# Nanobody variants against an HTH iclR-type domain-containing protein

The target was an HTH iclR-type domain-containing protein from *Asticcacaulis*.

Target sequence: MIKDTDVQTKSVSGSQTLVRGLMIVEAVASGLVTLNDIAERAGLARSTAYRLASTLVEQGYLSVAPRDAGGGGYRLGDKFLRLSQQANGANG

Starting nanobody: EVQLVESGGGVVQPGGSLRLSCAASGFDLSDFNMYWYRQAAGIERELIASITVDGITKYVDSVKGRFTISRDNSENTMYLQMNSLRAEDTGLYYCASLVLGEDDPSGLAYLYWGQGTLVTVSS

The two are predicted to dock like this:
């Protein structure tokens, strides 16, 4: 049986994708580094978080530390610094 | 142990073709997004092509229509077919994947890179 509630939940998918991506960025900014912790904070399935986080890495909003640097996990990418400098550099 | 190994680079004339291979071991490449990056001298690596777990491909404008990314899951290998090569395509080509560590209980993601394979397009 299909419930009307399920249909209503699906109607916001476009805005929801943007909100989910921003939640991932905020989780990483707060210090979370693993996909599991990020997904839990954002209320996302692991596979959804992987796909969205991967897009953010491709676009430069996230990065992943090299394995040989003793690290791993997600970090904020350089794009935020570049965008902030563009906005602030135009003022000064 | 996760490894990516590129091969197929070489010297070609403008207008020529090369096919690069990226052999993966230690994970199934079908489980993760796969990428090709290119690094010209003095420039940071730039993403040029990607293939998602669902098989969706994307390319930067400078290679679109000339390069084709593909994979063979039975051989655990990704390919980059490069046609109509130009001098500006010269560089070191890397495959990469964002892989979740199997041995890490927290599921840390790692960006794995190959060693790179050199493509030289000489006029």
């Amino acid at each position: 049986m299909i419930k009307d509630t399920d249909v209503q939940t699906k109607s916001v998918s476009g805005s929801q994708t943007l909100v989910r991506g921003l939640m991932i960025v905020e989780a990483v900014a707060s210090g979370l580094v693993t996909l599991n912790d990020i997904a839990e904070r954002a209320g996302l399935a692991r596979s959804t978080a992987y796909r969205l986080a991967s897009t953010l890495v491709e676009q430069g909003y996230l990065s992943v530390a090299p394995r040989d640097a003793g690290g791993g996990g997600y970090r904020l990418g350089d794009k935020f610094l570049r965008l902030s400098q563009q906005a602030n550099g135009a003022n000064g | 142990e996760v490894q990516l190994v590129e091969s197929g680079g070489g010297v070609v004339q403008p207008g020529g073709s090369l096919r690069l291979s990226c052999a993966a071991s230690g994970f199934d490449l079908s489980d993760f997004n796969m990428y090709w990056y290119r690094q010209a001298a003095g420039i940071e690596r730039e993403l040029i092509a990607s293939i998602t777990v669902d098989g969706i491909t994307k390319y930067v404008d400078s290679v679109k229509g000339r390069f084709t990314i593909s994979r063979d899951n039975s051989e655990n290998t990704m390919y980059l077919q490069m046609n109509s090569l130009r001098a500006e395509d010269t560089g070191l080509y890397y495959c990469a994947s964002l892989v979740l560590g199997e041995d890490d209980p927290s599921g840390l993601a790692y960006l794995y890179w190959g060693q790179g394979t050199l493509v030289t397009v000489s006029s």

All structures and outcomes below are a model's predictions, plausible but untested by experiment.

## 1. L108D

The starting design served as the current lead. L108D replaced binder Leu108 (numbered sequentially along the chain), a CDR3 residue that rested against target Thr34. The variant ranked lower and was dropped. The model could not place it reliably on the target. Aspartate is shorter than leucine and costly to remove from water, so it probably made a poor substitute in a nonpolar contact.

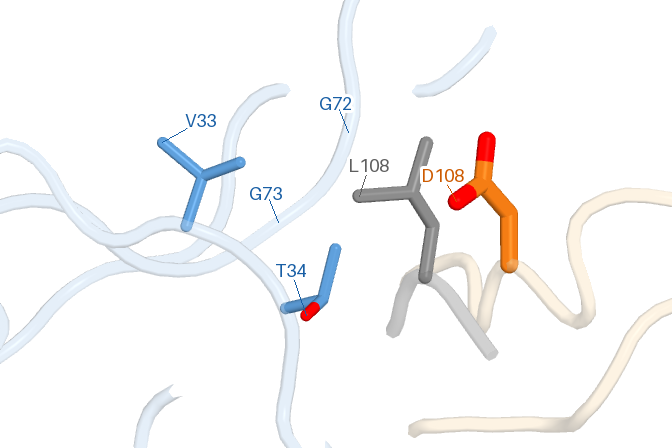
L108D laid onto the earlier design's pose, with the old side chain in gray, the new one in orange, and target Val33, Thr34, Gly72 and Gly73 in blue. Dashes in these pictures mark polar contacts in a single prediction; only those that persist from model to model count as bonds in the text.

## 2. A109F

Binder Ala109, in CDR3, touched target Tyr74 and formed a backbone-to-backbone hydrogen bond with target Gly73. A109F was predicted to be damaging, so alanine stayed. No dependable binding pose emerged. The large, rigid phenyl ring may have been the wrong shape for a spot where the two backbones came so close.

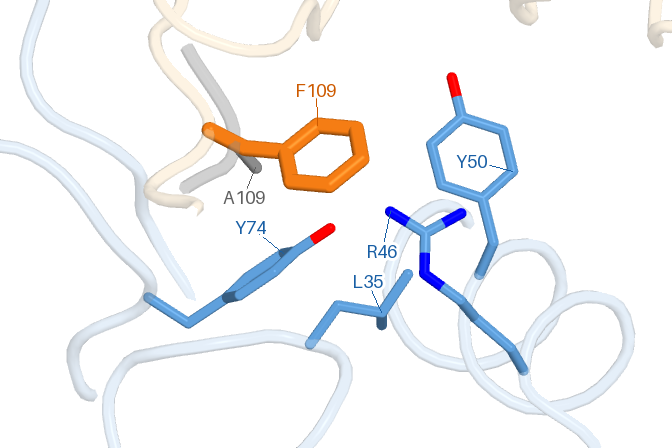
A109F with target Leu35, Arg46, Tyr50 and Tyr74.

## 3. Y110D

Y110D put aspartate in place of CDR3 Tyr110, which lay against target Arg67 and Gly72. By the model, this variant was less likely to bind, and it was set aside. Its position on the target was uncertain. Although aspartate can pair with arginine, its charge apparently did not make up for the broad surface of the lost ring.

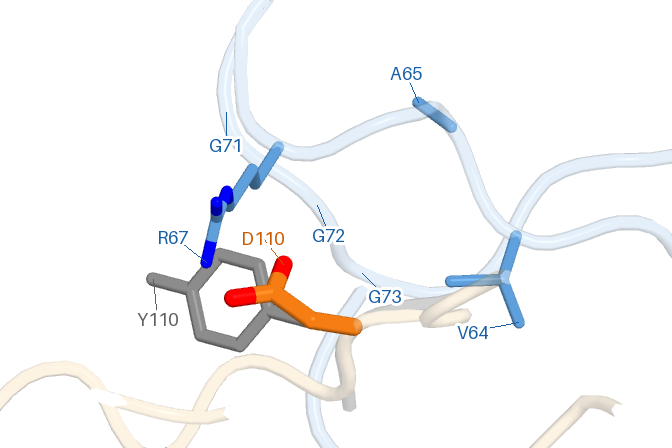
Y110D with target residues including Val64, Arg67, Gly71 and Gly72.

## 4. Y110R

Y110R exchanged the same tyrosine, beside target Arg67 and Gly72, for arginine. It ranked below the current lead and was not kept. The model settled on no clear arrangement of the complex. Loss of ring packing was a likely cause, perhaps compounded by a positive charge next to target Arg67.

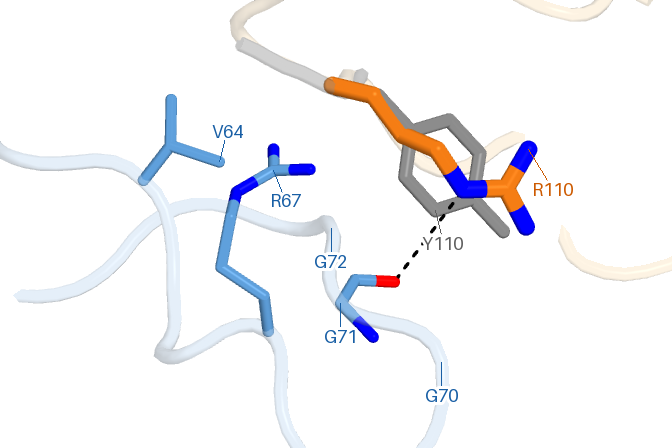
Y110R with target Val64, Arg67 and Gly70 to Gly72.

## 5. F32Y

In CDR1, binder Phe32 packed against Tyr50 on a target helix, and F32Y added a hydroxyl to its ring. The edit was predicted to be tolerated, with no clear gain, and was not carried forward. Tyr32 still touched target Tyr50. Elsewhere, binder Leu98 reached target Val57, and binder Leu111 gained a backbone hydrogen bond with target Arg67. The ring shared by both residues seemed sufficient at position 32.

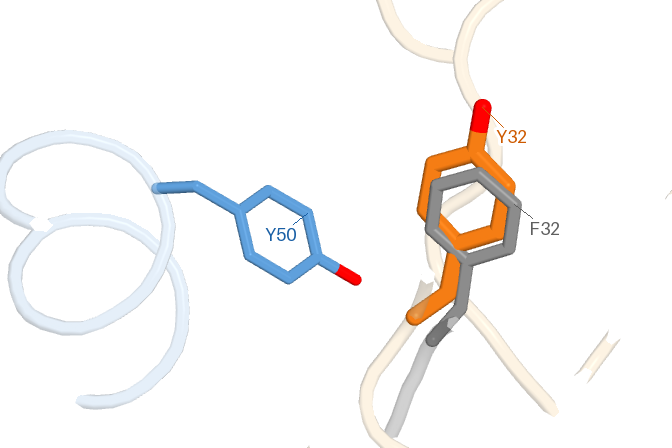
F32Y with target Tyr50.

## 6. Y110Q

Y110Q substituted a neutral, polar glutamine for the binder tyrosine that contacted target Arg67 and Gly72. It was predicted to destabilize the complex, and the current lead stood. No trustworthy pose was obtained. With acidic, basic and neutral replacements all ranking lower, the missing ring looked a better explanation than charge.

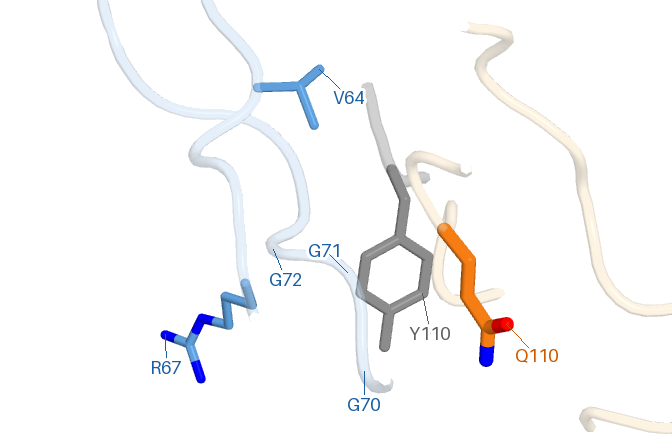
Y110Q with target Val64, Arg67 and Gly70 to Gly72.

## 7. G101P

G101P placed proline at CDR3 Gly101, which had no consistent contact with the target. The variant ranked far higher and became the current lead.

Pro101 made no lasting contact either, but other residues shifted. Binder Leu111 gained a backbone hydrogen bond with target Ala65 and packing against target Pro66. Binder Leu98 traded its packing on target Tyr50 and Ser54 for Val57. Glycine allows many backbone conformations and proline few, so the edit may have held CDR3 in a shape suited to the target.

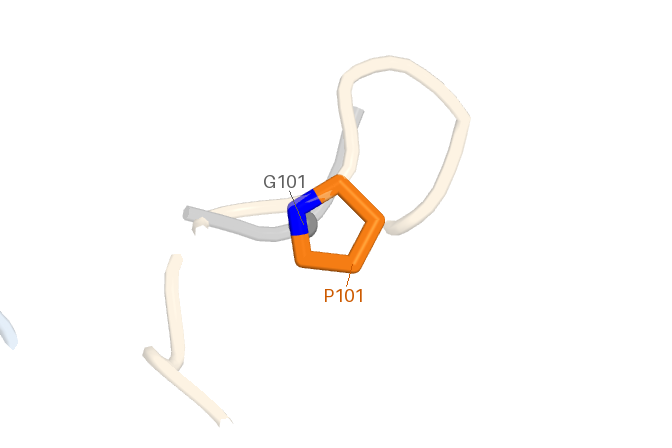
G101P, with no target residue near enough to be drawn.

## 8. Y110S

In the current lead, binder Tyr110 covered target Arg67, Gly71 and Gly72. Y110S was predicted to be severely damaging and was discarded. The model found no convincing placement for it. Serine offered a hydroxyl but little packing surface, which suggested that the ring still mattered with Pro101 in place.

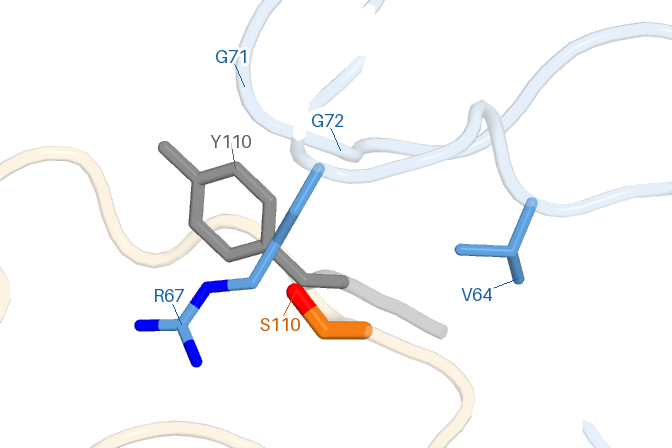
Y110S with target Val64, Arg67, Gly71 and Gly72.

## 9. V53L

V53L lengthened CDR2 Val53, which only grazed target Tyr50. The ranking hardly moved, and valine was retained. Leu53 did reach farther, packing against target Tyr50 and Arg51. These added contacts brought no evident benefit, possibly because they lay at the edge of the interface.

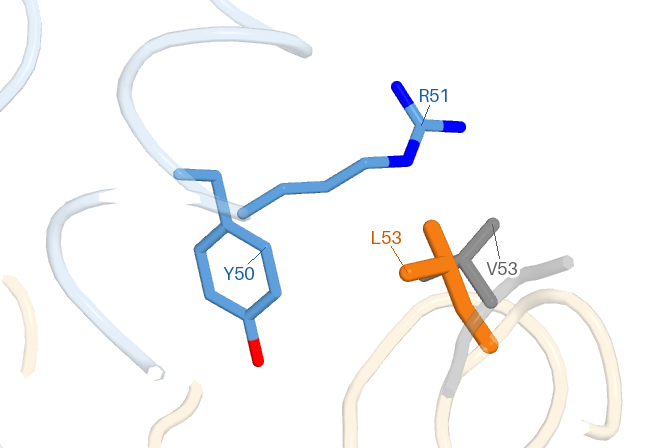
V53L with target Tyr50 and Arg51.

## 10. S106D

Binder Ser106, in CDR3, made only glancing contact with target Thr34. S106D left the nanobody about as likely to bind, by the model, and was not adopted. Asp106 brushed the same threonine just as lightly. The side chain probably remained exposed to water, where a charge would cost little and add little.

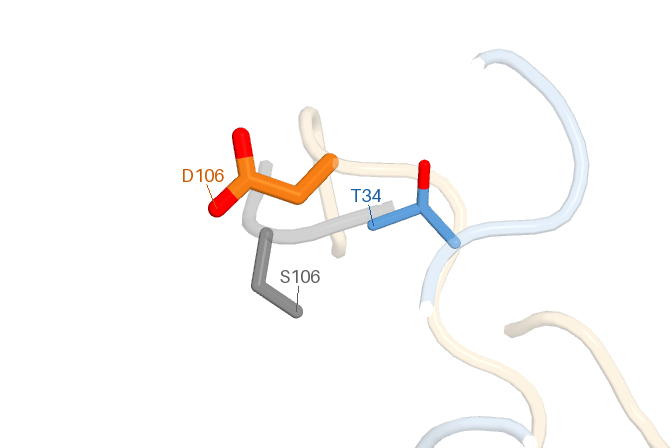
S106D with target Thr34.

## 11. L111I

L111I swapped CDR3 Leu111 for its isomer. The leucine had packed against target Val64 and Pro66 and made backbone hydrogen bonds with target Ala65 and Arg67. Predicted to be advantageous, the edit joined G101P in the current lead.

Ile111 kept the bond to Ala65 and packed against Ala65 and Pro66, giving up the Val64 contact and the Arg67 bond. Binder Leu98 regained target Ser54. Isoleucine branches close to the backbone and favors an extended chain, which may have suited pairing with this target loop.

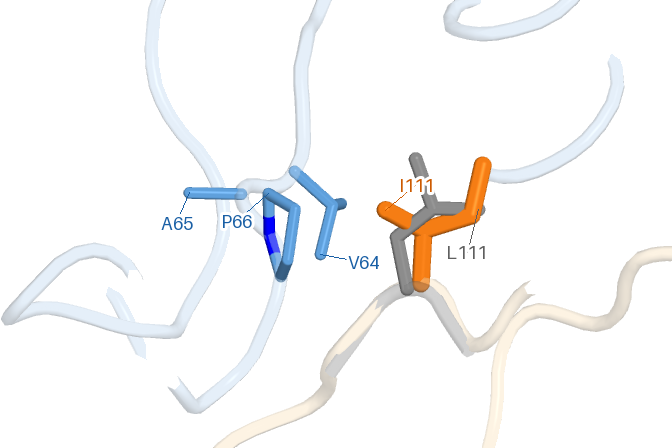
L111I with target Val64, Ala65 and Pro66.

## 12. Y35H

Y35H altered CDR1 Tyr35, which both leaned on and hydrogen-bonded to Glu58 in a target helix. This variant ranked lower, so tyrosine stayed. His35 still touched Glu58, but the hydrogen bond was gone, and binder Leu98 exchanged target Ser54 for Tyr74. The shorter histidine probably could not put a donor where the tyrosine hydroxyl had been.

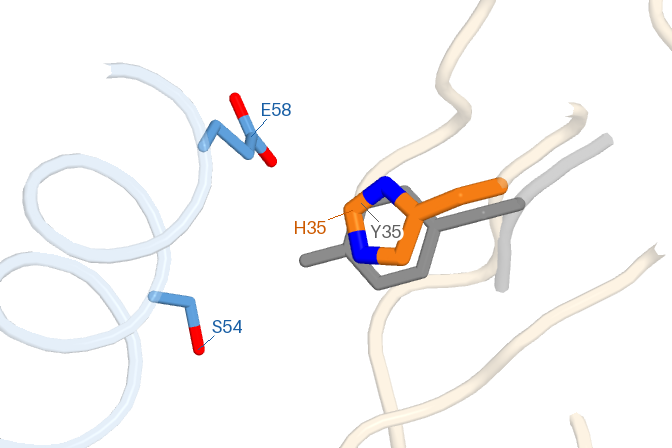
Y35H with target Ser54 and Glu58.

## 13. D103T

CDR3 Asp103 formed a salt bridge with target Arg67, and D103T replaced it with threonine. The edit was predicted to destabilize the complex greatly and was rejected.

Thr103 had no persistent target contact, and neighboring Asp104 lost its own salt bridge to Arg67. Binder Asn33 and Leu98 stopped packing against target Tyr50 and Val57, respectively. Leu98 met Tyr50 instead, while the backbones of binder Pro105 and Ser106 bonded to target Asn36 and Thr34. These gains apparently could not replace the charge pairing around Arg67.

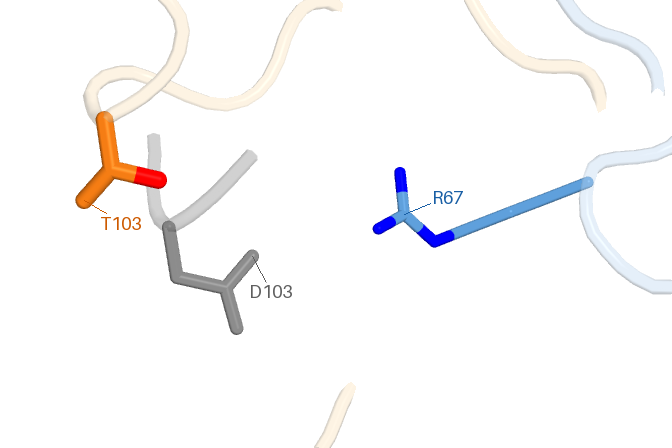
D103T with target Arg67.

## 14. A109I

A109I enlarged binder Ala109, which sat against target Tyr74 with its backbone bonded to that of target Gly73. The model rated the variant more likely to bind, and it became the current lead, carrying G101P, L111I and A109I.

Ile109 preserved the hydrogen bond and packed against target Tyr50, Val64, Gly73 and Tyr74. Binder Ile111 also reached Val64, while binder Leu100 lost Tyr50. Isoleucine likely filled a nonpolar hollow that alanine had left partly empty. Its compact shape may have fitted better than phenylalanine, although A109F had been tried on an earlier lead.

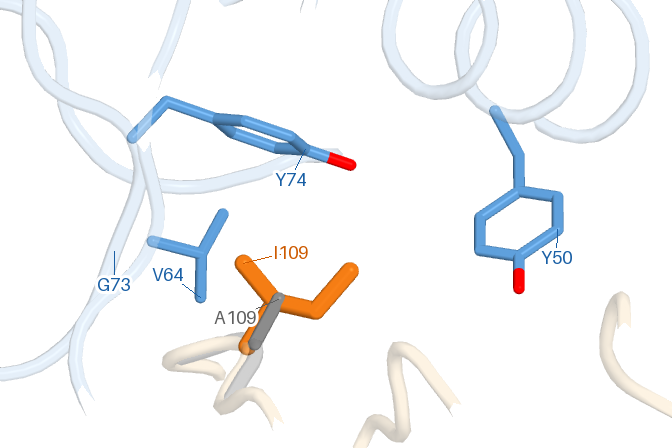
A109I with target Tyr50, Val64, Gly73 and Tyr74.

## 15. D103Y

D103Y introduced tyrosine at binder Asp103, the salt-bridge partner of target Arg67. It ranked far below the current lead and went no further.

Tyr103 found no regular partner. Binder Phe32 and Asn33 lost their packing on target Tyr50, and binder Leu108 left target Val33. Binder Leu100 and Pro101 instead touched target Tyr50 and Leu35, respectively, and binder Glu102 paired with target Arg46. Since small and large neutral residues fared alike, the negative charge at 103 was probably what counted.

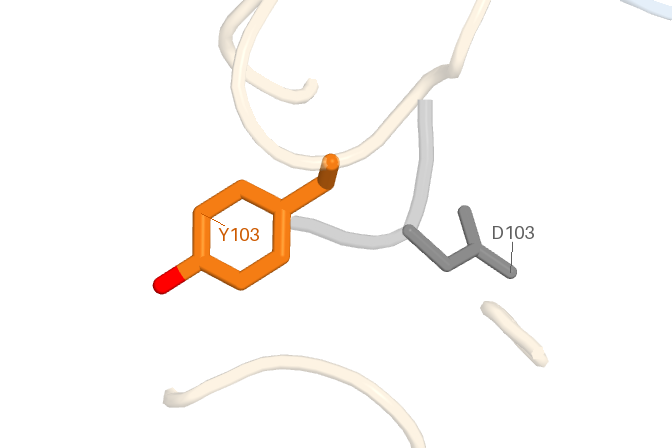
D103Y with the old binder laid onto the new pose and no target residue near enough to be drawn.

## 16. Y110G

Y110G removed the binder side chain that spanned target Arg67, Gly71 and Gly72. By the model, binding became much less likely, and the edit was dropped. Gly110 merely skimmed target Val64, Ala65 and Arg67. That arginine also lost its salt bridge with binder Asp103 and its packing with binder Asp104. Glycine presumably left a gap and loosened the loop.

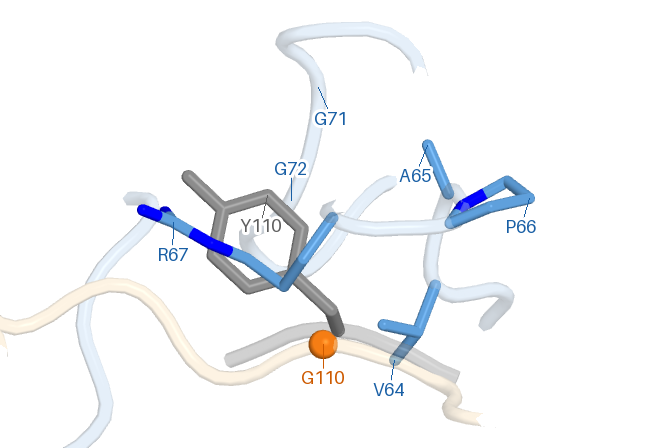
Y110G with target Val64 to Arg67, Gly71 and Gly72.

## 17. Y110D

Y110D was applied this time to the lead carrying Pro101, Ile109 and Ile111, where Tyr110 lay on target Arg67, Gly71 and Gly72. It was predicted to be highly damaging and was not kept.

Asp110 touched Arg67 and formed a salt bridge with it. However, the binder lost the Asp103 salt bridge and Asp104 packing with that arginine, along with the Ile111 backbone bond to target Ala65. The new acid seemed only to take over an existing partner while giving up the ring's contact with the glycines.

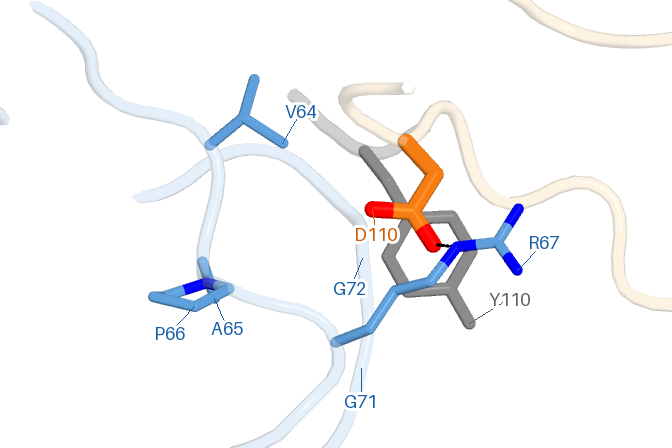
Y110D with target Val64 to Arg67, Gly71 and Gly72.

## 18. Y110F

Y110F took the hydroxyl off binder Tyr110, the residue contacting target Arg67, Gly71 and Gly72. The variant ranked about level with the current lead, which stayed unchanged.

Phe110 still packed against Arg67 and Gly72. Binder Asp54 gained a salt bridge with target Arg51, and binder Tyr112 a hydrogen bond to Arg67. These may have offset the loss of the binder's Asp103 bridge and Asp104 packing at Arg67, and of its Leu108 contact with target Val33. Of the replacements tried at 110, only this aromatic one was tolerated, pointing to the ring as the important feature.

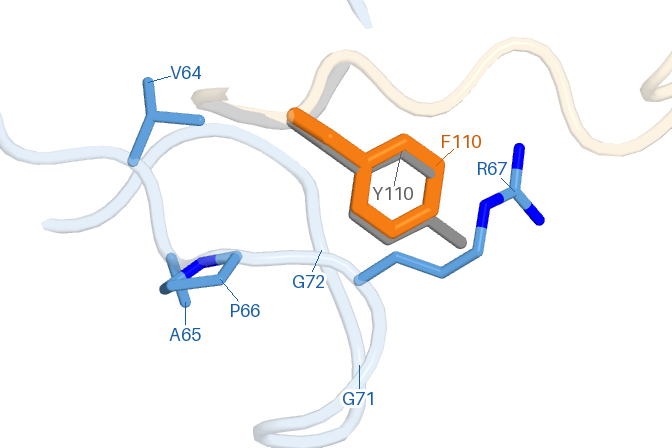
Y110F with target Val64 to Arg67, Gly71 and Gly72.

## 19. I111E

I111E put glutamate at binder Ile111, which lay along target Val64, Ala65 and Pro66 and shared a backbone hydrogen bond with Ala65. The edit was predicted to destabilize the complex, so isoleucine remained.

Glu111 made only faint contact with target Val64 and Arg67. Binder Leu47, Leu98 and Asp103 lost their respective contacts with target Glu58, Ser54 and Arg67. A charged side chain was probably a poor match for this nonpolar stretch.

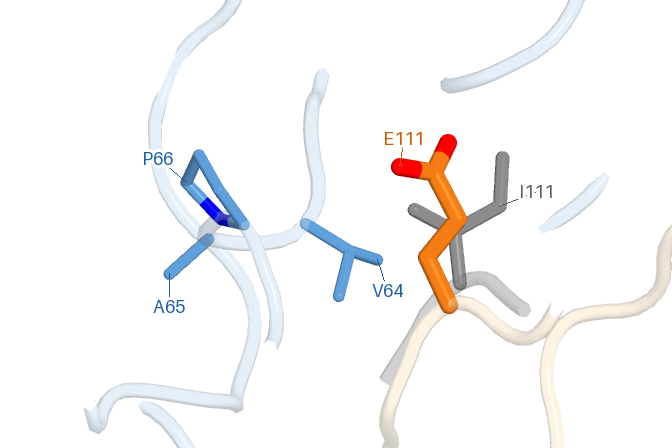
I111E with target Val64, Ala65 and Pro66.

## The best design and what the target favors

The best design was variant 14, combining G101P, A109I and L111I. It ranked far higher than the start, and its interface was predicted with confidence.

Final sequence: EVQLVESGGGVVQPGGSLRLSCAASGFDLSDFNMYWYRQAAGIERELIASITVDGITKYVDSVKGRFTISRDNSENTMYLQMNSLRAEDTGLYYCASLVLPEDDPSGLIYIYWGQGTLVTVSS

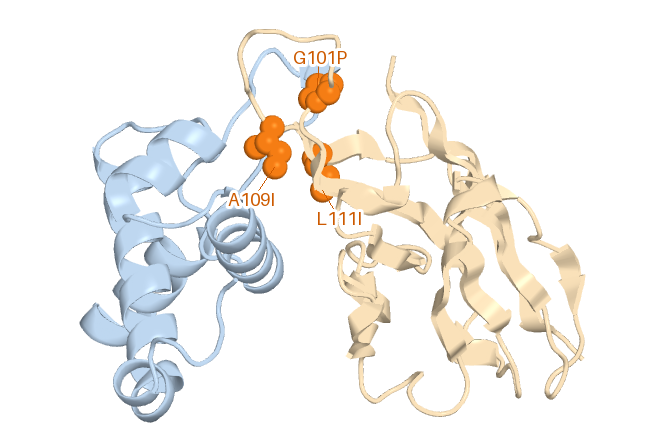
The whole final complex, with the target in pale blue, the binder in pale orange and side chains that differ from the start as orange spheres.

The predictions favored a binder whose CDR3 ran along the target loop from Val64 to Tyr74, with backbone hydrogen bonds from binder 109 to target Gly73 and from binder 111 to target Ala65. Branched, nonpolar isoleucine did best at both positions. Between them, position 110 called for an aromatic ring, tyrosine or phenylalanine, against target Arg67 and Gly72. Aspartate was preferred at 103, where it joined binder Asp104 in pairing with Arg67. Proline at 101 gave the largest step up, probably by shaping the loop.

On the helical part of the target, the model preferred binder Tyr35, hydrogen-bonded to Glu58, over histidine. Binder Phe32, Asn33 and Leu98 engaged target Tyr50, with Leu98 also packing against target Ser54, Val57 and Val64. Of these, only position 32 was varied, and it accepted tyrosine. Leucine at 53 and aspartate at 106 were likewise tolerated without benefit.

The predictions argued against acids in place of the nonpolar residues at binder 108 and 111, phenylalanine at 109 and, most strongly, removing the charge at 103 or the ring at 110.